# Redesigning a minibinder for photoactive yellow protein

The target is bacterial photoactive yellow protein.

Target sequence: MSSFVDASFLSRLGQITESQANEENFGIVKVDDSGKILIYNQFESNLANVPIEKAVGKNFFTDIAICTNNRLFYGKFREGVAKGQLDVSFSYVFTYKMKPTNVQIHLYHDPSSKTYWIFVKPK

Starting binder sequence: ESEKARVIRRVLRLYEKYPDDPGYVKQVIAQHHEVLKKNKDAAEYLKKRITDKKKYSGILEVLDYILQ

Folding the sequences together gives this model.
Amino acid sequence: MSSFVDASFLSRLGQITESQANEENFGIVKVDDSGKILIYNQFESNLANVPIEKAVGKNFFTDIAICTNNRLFYGKFREGVAKGQLDVSFSYVFTYKMKPTNVQIHLYHDPSSKTYWIFVKPK
Amino acid sequence: ESEKARVIRRVLRLYEKYPDDPGYVKQVIAQHHEVLKKNKDAAEYLKKRITDKKKYSGILEVLDYILQ
């Protein structure tokens, strides 16, 4: 399975700060097991045209990225939460204001911090 | 089978099979946005076949974007 996020980065997720997430050139969203946004980095904010302060504390799937609220994306997340295990990468199309945007997605569960991560790279 | 015919068949099959997940059908349409942009008659046909305008408003908005 090809992924744009390397194992070194994934091993450090327990220590990643909001400031460090903002240094990356791909979208980084940290959520709890309900999908509530804990970190929403500057790259994702720019890509989705959603201010960070309006995203943090909201639900990623039902409030912010509504195009993910289906069995293909949110369904994968919920399955991962139920199993306590999530590490999948897939192609997706976000519809920001109805405009299709091709992205690569990596969903990841960090067991050390017990948090979930959504990585987004535009194609 | 032509590429646009394959897209039409796939979308309509999912539309009929997954009435409880309109977002799934929307994603499949979005995945084929380039084919539909090159084949606007297919996008118009899908718009005609998707009849519950309130339930599928997100799909219709994406199709309208493609058609502009």
């Amino acid at each position: 399975m090809s992924s744009f996020v390397d194992a070194s980065f994934l091993s450090r997720l327990g220590q990643i700060t909001e400031s460090q997430a903002n240094e990356e050139n791909f979208g980084i969203v940290k959520v709890d097991d309900s999908g509530k946004i804990l970190i929403y980095n500057q790259f994702e904010s720019n890509l989705a045209n959603v201010p960070i302060e309006k995203a943090v504390g909201k639900n990623f799937f039902t409030d912010i990225a509504i195009c993910t609220n289906n069995r293909l994306f949110y369904g994968k997340f919920r399955e991962g939460v139920a199993k306590g295990q999530l590490d999948v990468s897939f192609s997706y199309v976000f519809t920001y204001k109805m405009k299709p945007t091709n992205v690569q997605i990596h969903l990841y569960h960090d067991p050390s911090s017990k948090t979930y991560w959504i990585f987004v790279k535009p194609k | 089978e032509s590429e646009k015919a394959r897209v039409i068949r796939r979308v309509l099959r999912l539309y009929e099979k997954y009435p409880d997940d309109p977002g799934y059908v929307k994603q499949v349409i979005a995945q084929h946005h380039e084919v539909l942009k090159k084949n606007k008659d297919a996008a118009e046909y899908l718009k005609k076949r998707i009849t519950d305008k309130k339930k599928y408003s997100g799909i219709l908005e994406v199709l309208d974007y493609i058609l502009q």

Every structure and effect described here is predicted, and none comes from a binding measurement.

## Tyr24Ile, Ala30Leu and Gln31His

What do three replacements in the binder's second helix do? The mutant is expected to be a much weaker binder than the starting design, our baseline. Tyr24 originally lies against the target's Arg71 and Leu72, while Ala30 and, faintly, Gln31 meet target Val93. The mutant cannot be placed reliably, so its contacts are unknown.

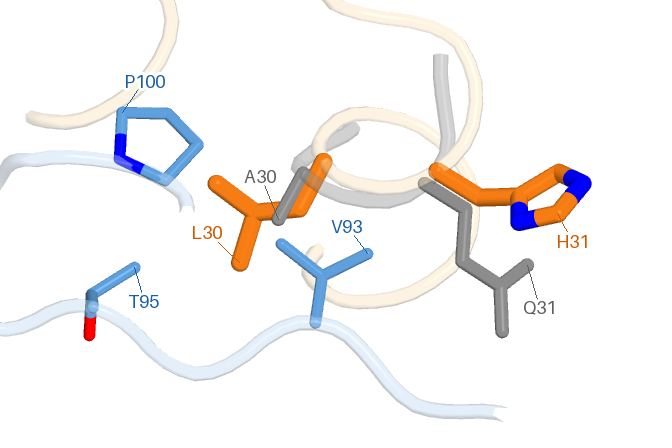
Ala30Leu and Gln31His near target Val93, Thr95 and Pro100, with old side chains gray, new ones orange and target residues blue. Dashes in these pictures mark polar contacts in a single prediction; the text counts only contacts that most of the models share.

## Gln31Leu

How does leucine at binder position 31 fare alone? The predicted effect is strongly negative, and no dependable binding arrangement emerges. Gln31 only grazes target Val93, so its contacts do not explain the loss.

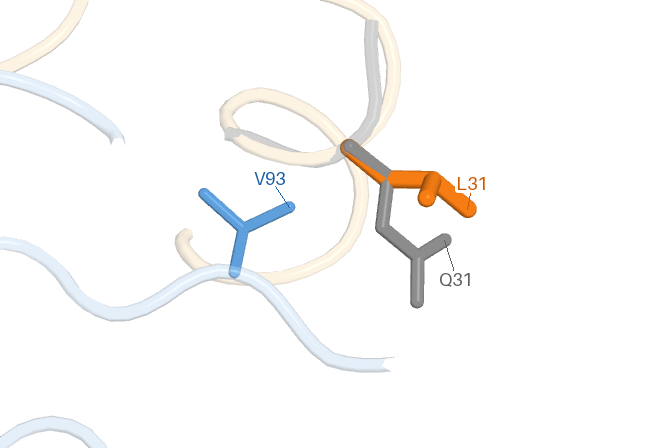
Gln31Leu beside target Val93.

## Tyr18Trp, Ala30Gly and Glu34Gln

What about a larger ring, a lost methyl and a neutralized acid? Much weaker binding is predicted, with the binder's placement uncertain. In the baseline, Tyr18 rests on target Arg71, Ala30 meets target Val93, and Glu34 brushes target Asn102. Glycine may both forfeit a contact and loosen the helix, though its share cannot be separated.

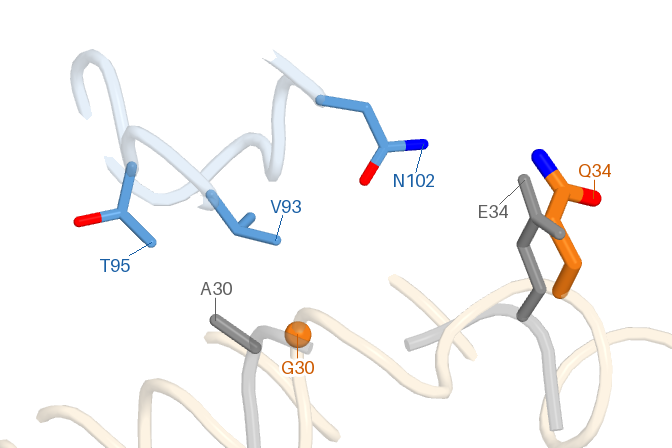
Ala30Gly and Glu34Gln near target Val93, Thr95 and Asn102.

## Asp20Ser, Glu61Asn and Tyr65His

What follows from removing two acids and shrinking a ring? This mutant is expected to be a weaker binder. Ser20 loses the loop aspartate's salt bridge to target Arg71. In the binder's fourth helix, Asn61 still meets target Met98, while His65 keeps the target's Met98 and Lys99 but loses Pro100. Either loss could contribute.

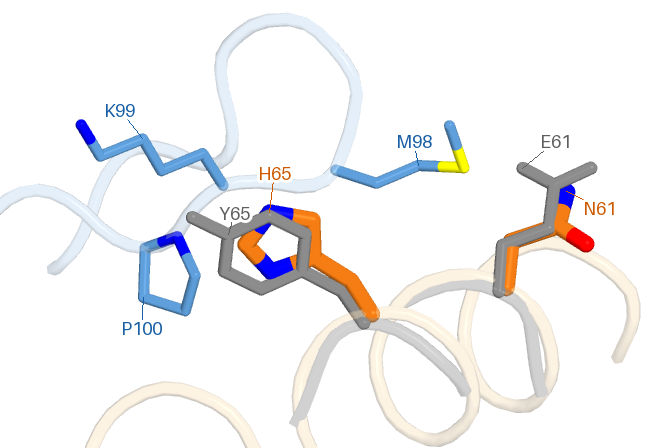
Tyr65His and Glu61Asn with target Met98, Lys99 and Pro100.

## Tyr18Gly, Gln27Arg and Tyr65Phe

How does the binder respond to arginine at 27 and two tyrosine replacements? The predicted effect is large and negative, leaving no trustworthy complex. Gln27, in the second helix, nestles against the target's Leu72, Tyr92 and Val93, hydrogen bonding to Tyr92 and the Val93 backbone. Arginine may fit that space poorly, and Gly18 has no side chain to offer target Arg71.

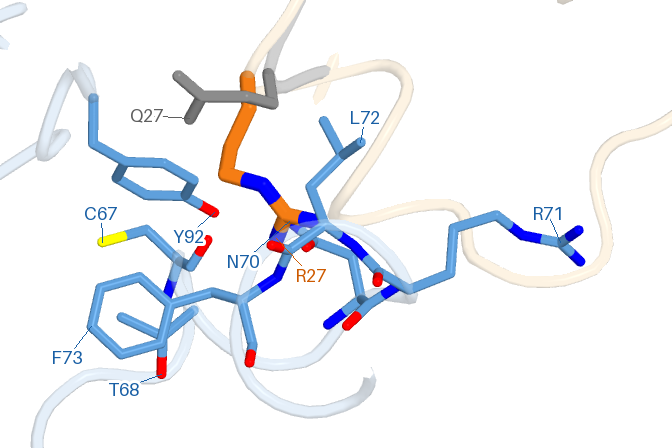
Gln27Arg, overlaid on the baseline pose, near target Asn70, Leu72 and Tyr92.

## Tyr18His, Asp21Leu and Glu61Asp

Suppose two loop residues change and the acid at 61 shortens? A far weaker binder is expected, with no settled position on the target. The baseline's Asp21 touches target Asn70 and holds target Arg71 through a salt bridge and a hydrogen bond to its backbone. Leucine's side chain can form neither bond, a plausible part of the cost.

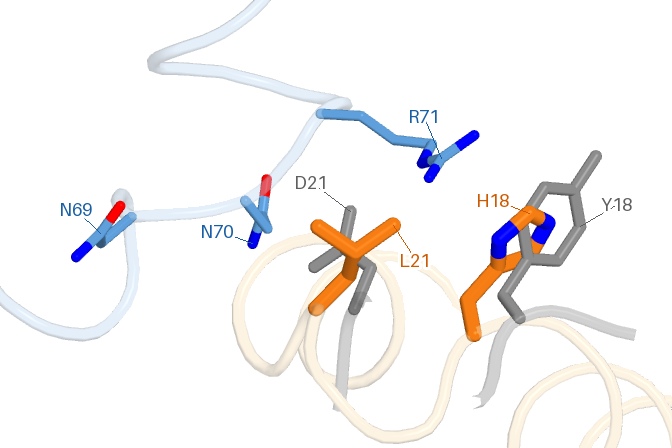
Asp21Leu and Tyr18His, overlaid on the baseline pose, near target Asn69, Asn70 and Arg71.

## Asp21Asn, Ala30Val and Glu34Asp

What if all three replacements are chemically modest? The predicted effect is sharply negative, and the new contacts cannot be established. Asn21 keeps aspartate's shape but lacks the charge that pairs with target Arg71. Branched Val30 is also less suited to a helix than alanine and might crowd target Val93.

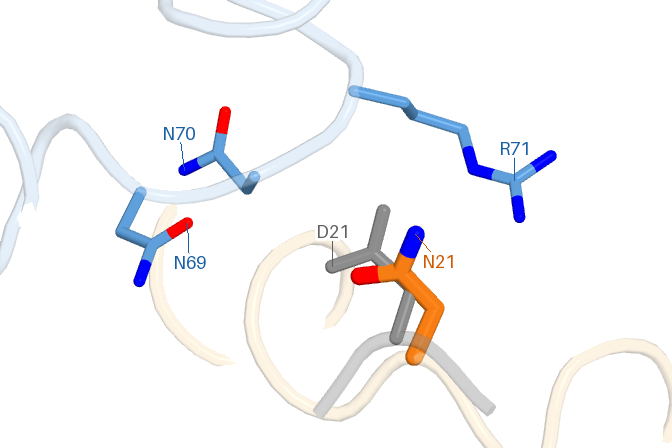
Asp21Asn, overlaid on the baseline pose, by target Asn69, Asn70 and Arg71.

## Tyr18His, Asp21Tyr and Tyr65Leu

How do new rings in the loop combine with leucine at 65? Binding is expected to be far weaker, and the docking is unresolved. Tyr21 cannot reproduce the salt bridge to target Arg71, and Leu65 lacks the broad ring that covers target Met98, Lys99 and Pro100. Both may matter.

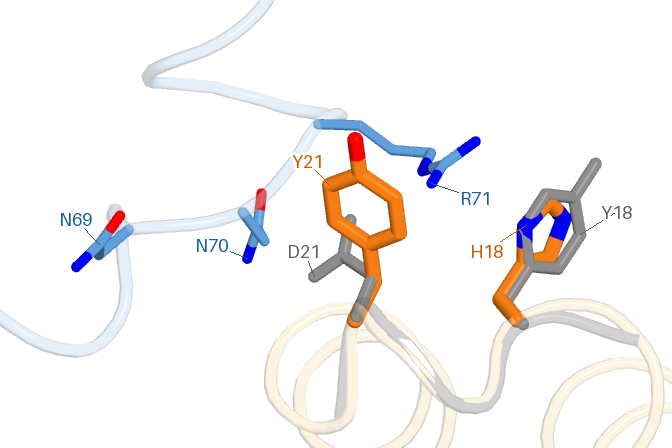
Asp21Tyr and Tyr18His, overlaid on the baseline pose, by target Asn69, Asn70 and Arg71.

## Gln27Met, His33Ser and Glu61Trp

What happens with methionine, serine and tryptophan at these interface positions? The prediction is a much weaker binder whose orientation is in doubt. Methionine resembles Gln27 in size but lacks its hydrogen-bonding amide. Serine may also be too short to replace His33, which touches target Pro100 and hydrogen bonds to target Asn102.

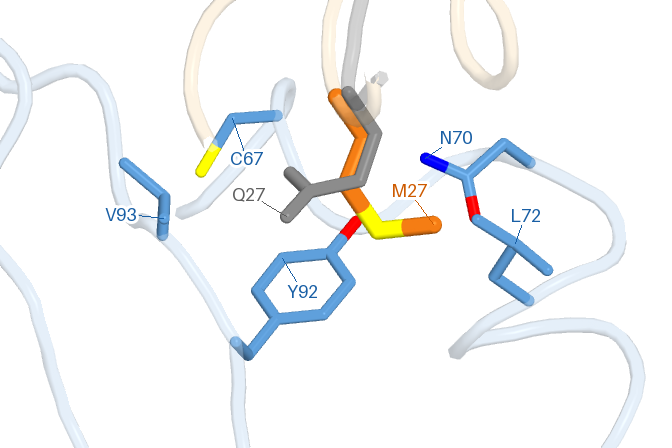
Gln27Met, overlaid on the baseline pose, among target Leu72, Tyr92 and Val93.

## Gln31Asn, Glu61Thr and Tyr65Met

What comes of shortening two side chains and removing a ring? The predicted effect is heavily negative. Asn31 gains a hydrogen bond to the target's Val93 backbone, and Glu34 gains one to target Asn102. Thr61 keeps target Met98, while Met65 loses target Lys99. Meanwhile, the binder's Asp20 loses its salt bridge, and Asp21 loses target Asn70 and its bond to the Arg71 backbone. These losses apparently outweigh the gains.

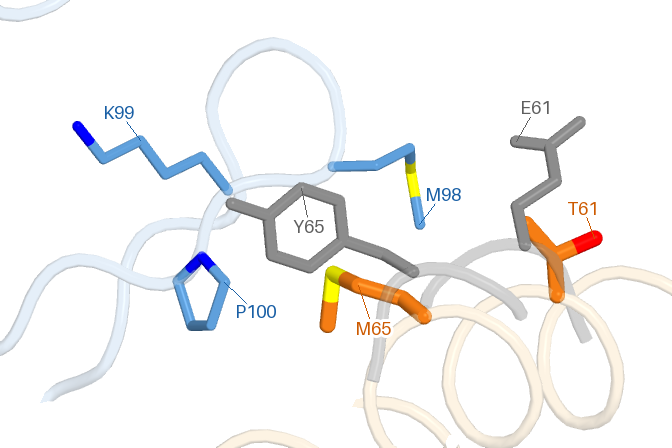
Tyr65Met and Glu61Thr against target Met98, Lys99 and Pro100.

## Val62Leu

What does one extra carbon in the fourth helix do? The mutant is expected to be a stronger binder and becomes the baseline. Val62 sits against target Thr95 and Met98, whereas Leu62 only skims these and Pro100. The binder's Lys26 and His33 also lose hydrogen bonds to target Thr95 and Asn102, respectively. Contacts do not explain the gain, though leucine's greater preference for helices might.

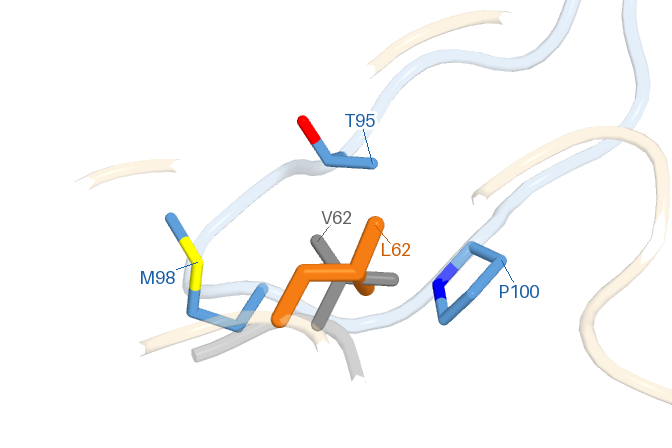
Val62Leu near target Thr95, Met98 and Pro100.

## Ala30Val, Leu62Ile and Tyr65Leu

How do three branched, nonpolar replacements fare? Their predicted effect is strongly negative, with no reliable fit to the target. Like valine, Ile62 branches near the backbone, which may suit this helix less well than leucine. However, Val30 and Leu65 also alter residues facing target Val93 and Pro100, so the cause stays open.

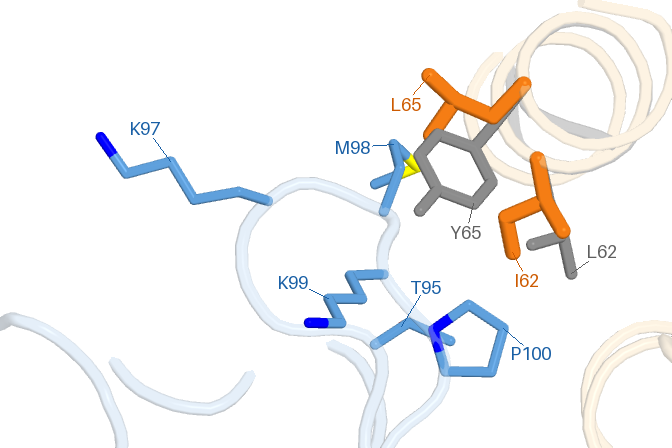
Tyr65Leu and Leu62Ile, overlaid on the baseline pose, near target Thr95, Met98 and Pro100.

## Lys26His, Ser57Lys and Glu61Lys

What if the second helix trades lysine for histidine and the fourth gains two lysines? A stronger binder is predicted, and all three replacements enter the baseline. His26 settles against target Thr95, which Lys26 only brushes. Lys61 lies more firmly on target Met98 than glutamate does, while position 57 has no lasting target contact either way. Closer packing may help, but no replacement is isolated.

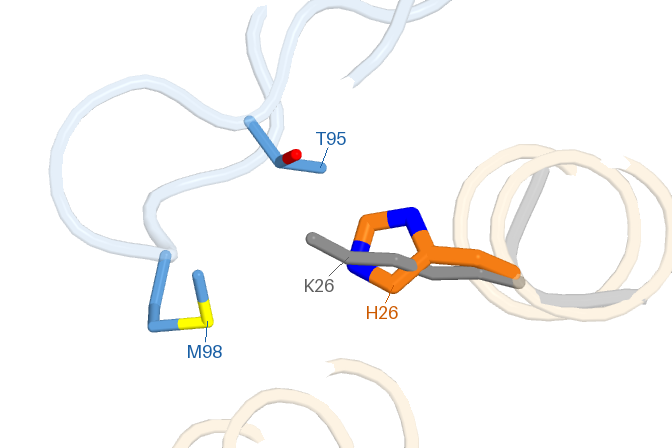
Lys26His beside target Thr95 and Met98.

## Asp21Ser, Ala30Phe and Leu62Glu

What results from changing charge at two positions and bulk at another? The mutant is expected to bind much more weakly, and its placement is unclear. Ser21 cannot form a salt bridge with target Arg71, and Phe30 may crowd target Val93. Glu62 puts a charge where leucine now nestles against target Thr95 and Met98.

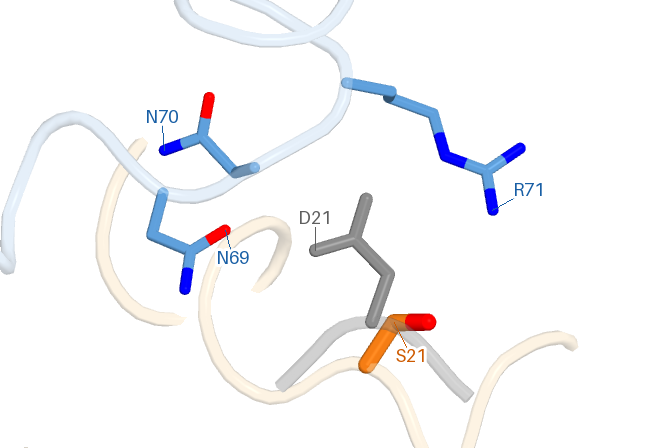
Asp21Ser, overlaid on the baseline pose, near target Asn69, Asn70 and Arg71.

## Leu14Ile, His32Asn and Gly58Phe

What does one replacement in each of three helices bring? The predicted effect is positive, and all three carry forward. Positions 14 and 32 stay out of steady contact with the target. Where Gly58 hardly reaches target Met98, Phe58 lies against the target's Ile66, Cys67 and Met98. The binder's His26 also gains a hydrogen bond to target Thr95. Covering that nonpolar patch probably helps, although Phe58 is not tested alone.

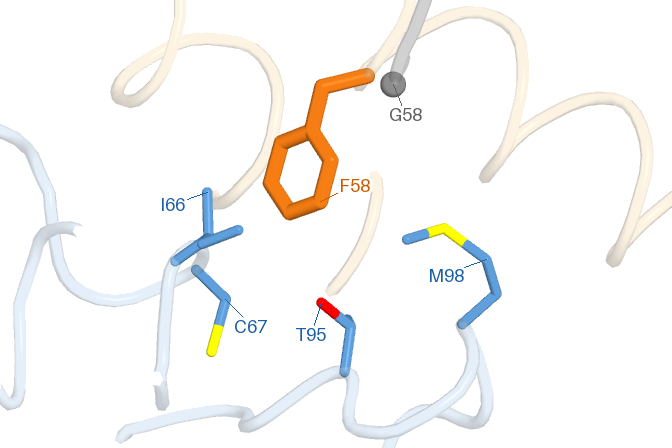
Gly58Phe with target Ile66, Cys67, Thr95 and Met98.

## Glu16Lys, Lys17Glu and Lys37Arg

What about swapping two charges in the first helix and exchanging a base in the second? The predicted effect is about neutral, so the baseline stays. None of these positions makes steady target contact before or after, which probably explains the indifference.

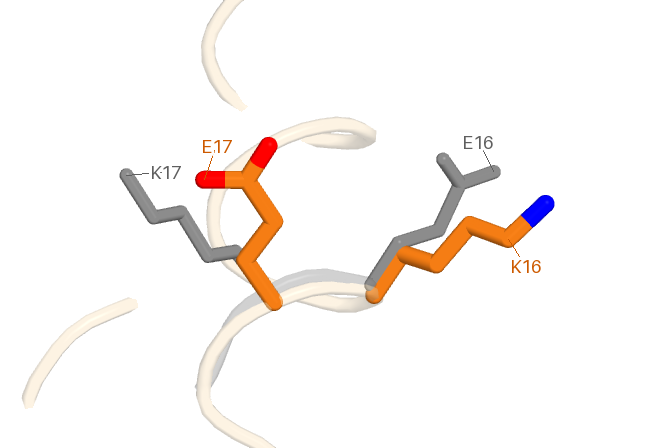
Glu16Lys and Lys17Glu, with no target residue close enough to draw.

## The resulting design

The best design carries Leu14Ile, Lys26His, His32Asn, Ser57Lys, Gly58Phe, Glu61Lys and Val62Leu. It is expected to be a much stronger binder than the start, and its interface is predicted with confidence.

Final binder sequence: ESEKARVIRRVLRIYEKYPDDPGYVHQVIAQNHEVLKKNKDAAEYLKKRITDKKKYKFILKLLDYILQ

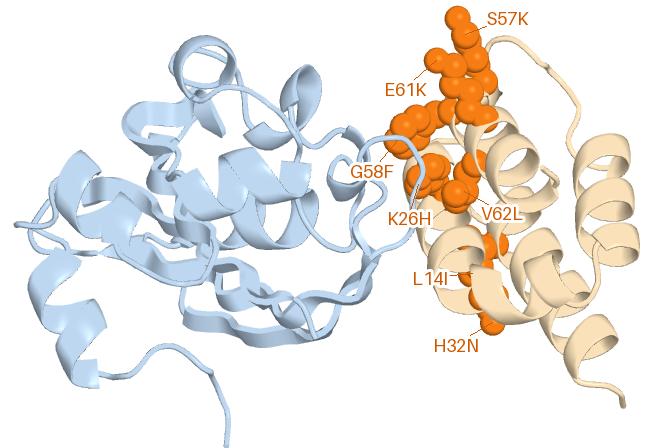
The final complex, with the target pale blue, the binder pale orange and side chains differing from the start as orange spheres.

## What this target wants

Around the target's Arg71, the predictions favor acidic Asp20 and Asp21 for salt bridges, with the rings of Tyr18 and Tyr24 alongside. Near target Val93, they favor Gln27's hydrogen-bonding amide and a small Ala30. Histidines at binder positions 26 and 33 meet target Thr95 and Pro100, respectively.

Around the target's Met98, they favor substantial nonpolar surface from the fourth helix: Phe58, which also reaches target Ile66 and Cys67, the long chain of Lys61, Leu62, and the ring of Tyr65.

The predictions argue against leucine at 31, removing the loop's acids, and replacing Tyr18, Gln27, Ala30 or Tyr65. Only the warning about position 31 rests on a lone replacement; the others come from combined changes and are less certain.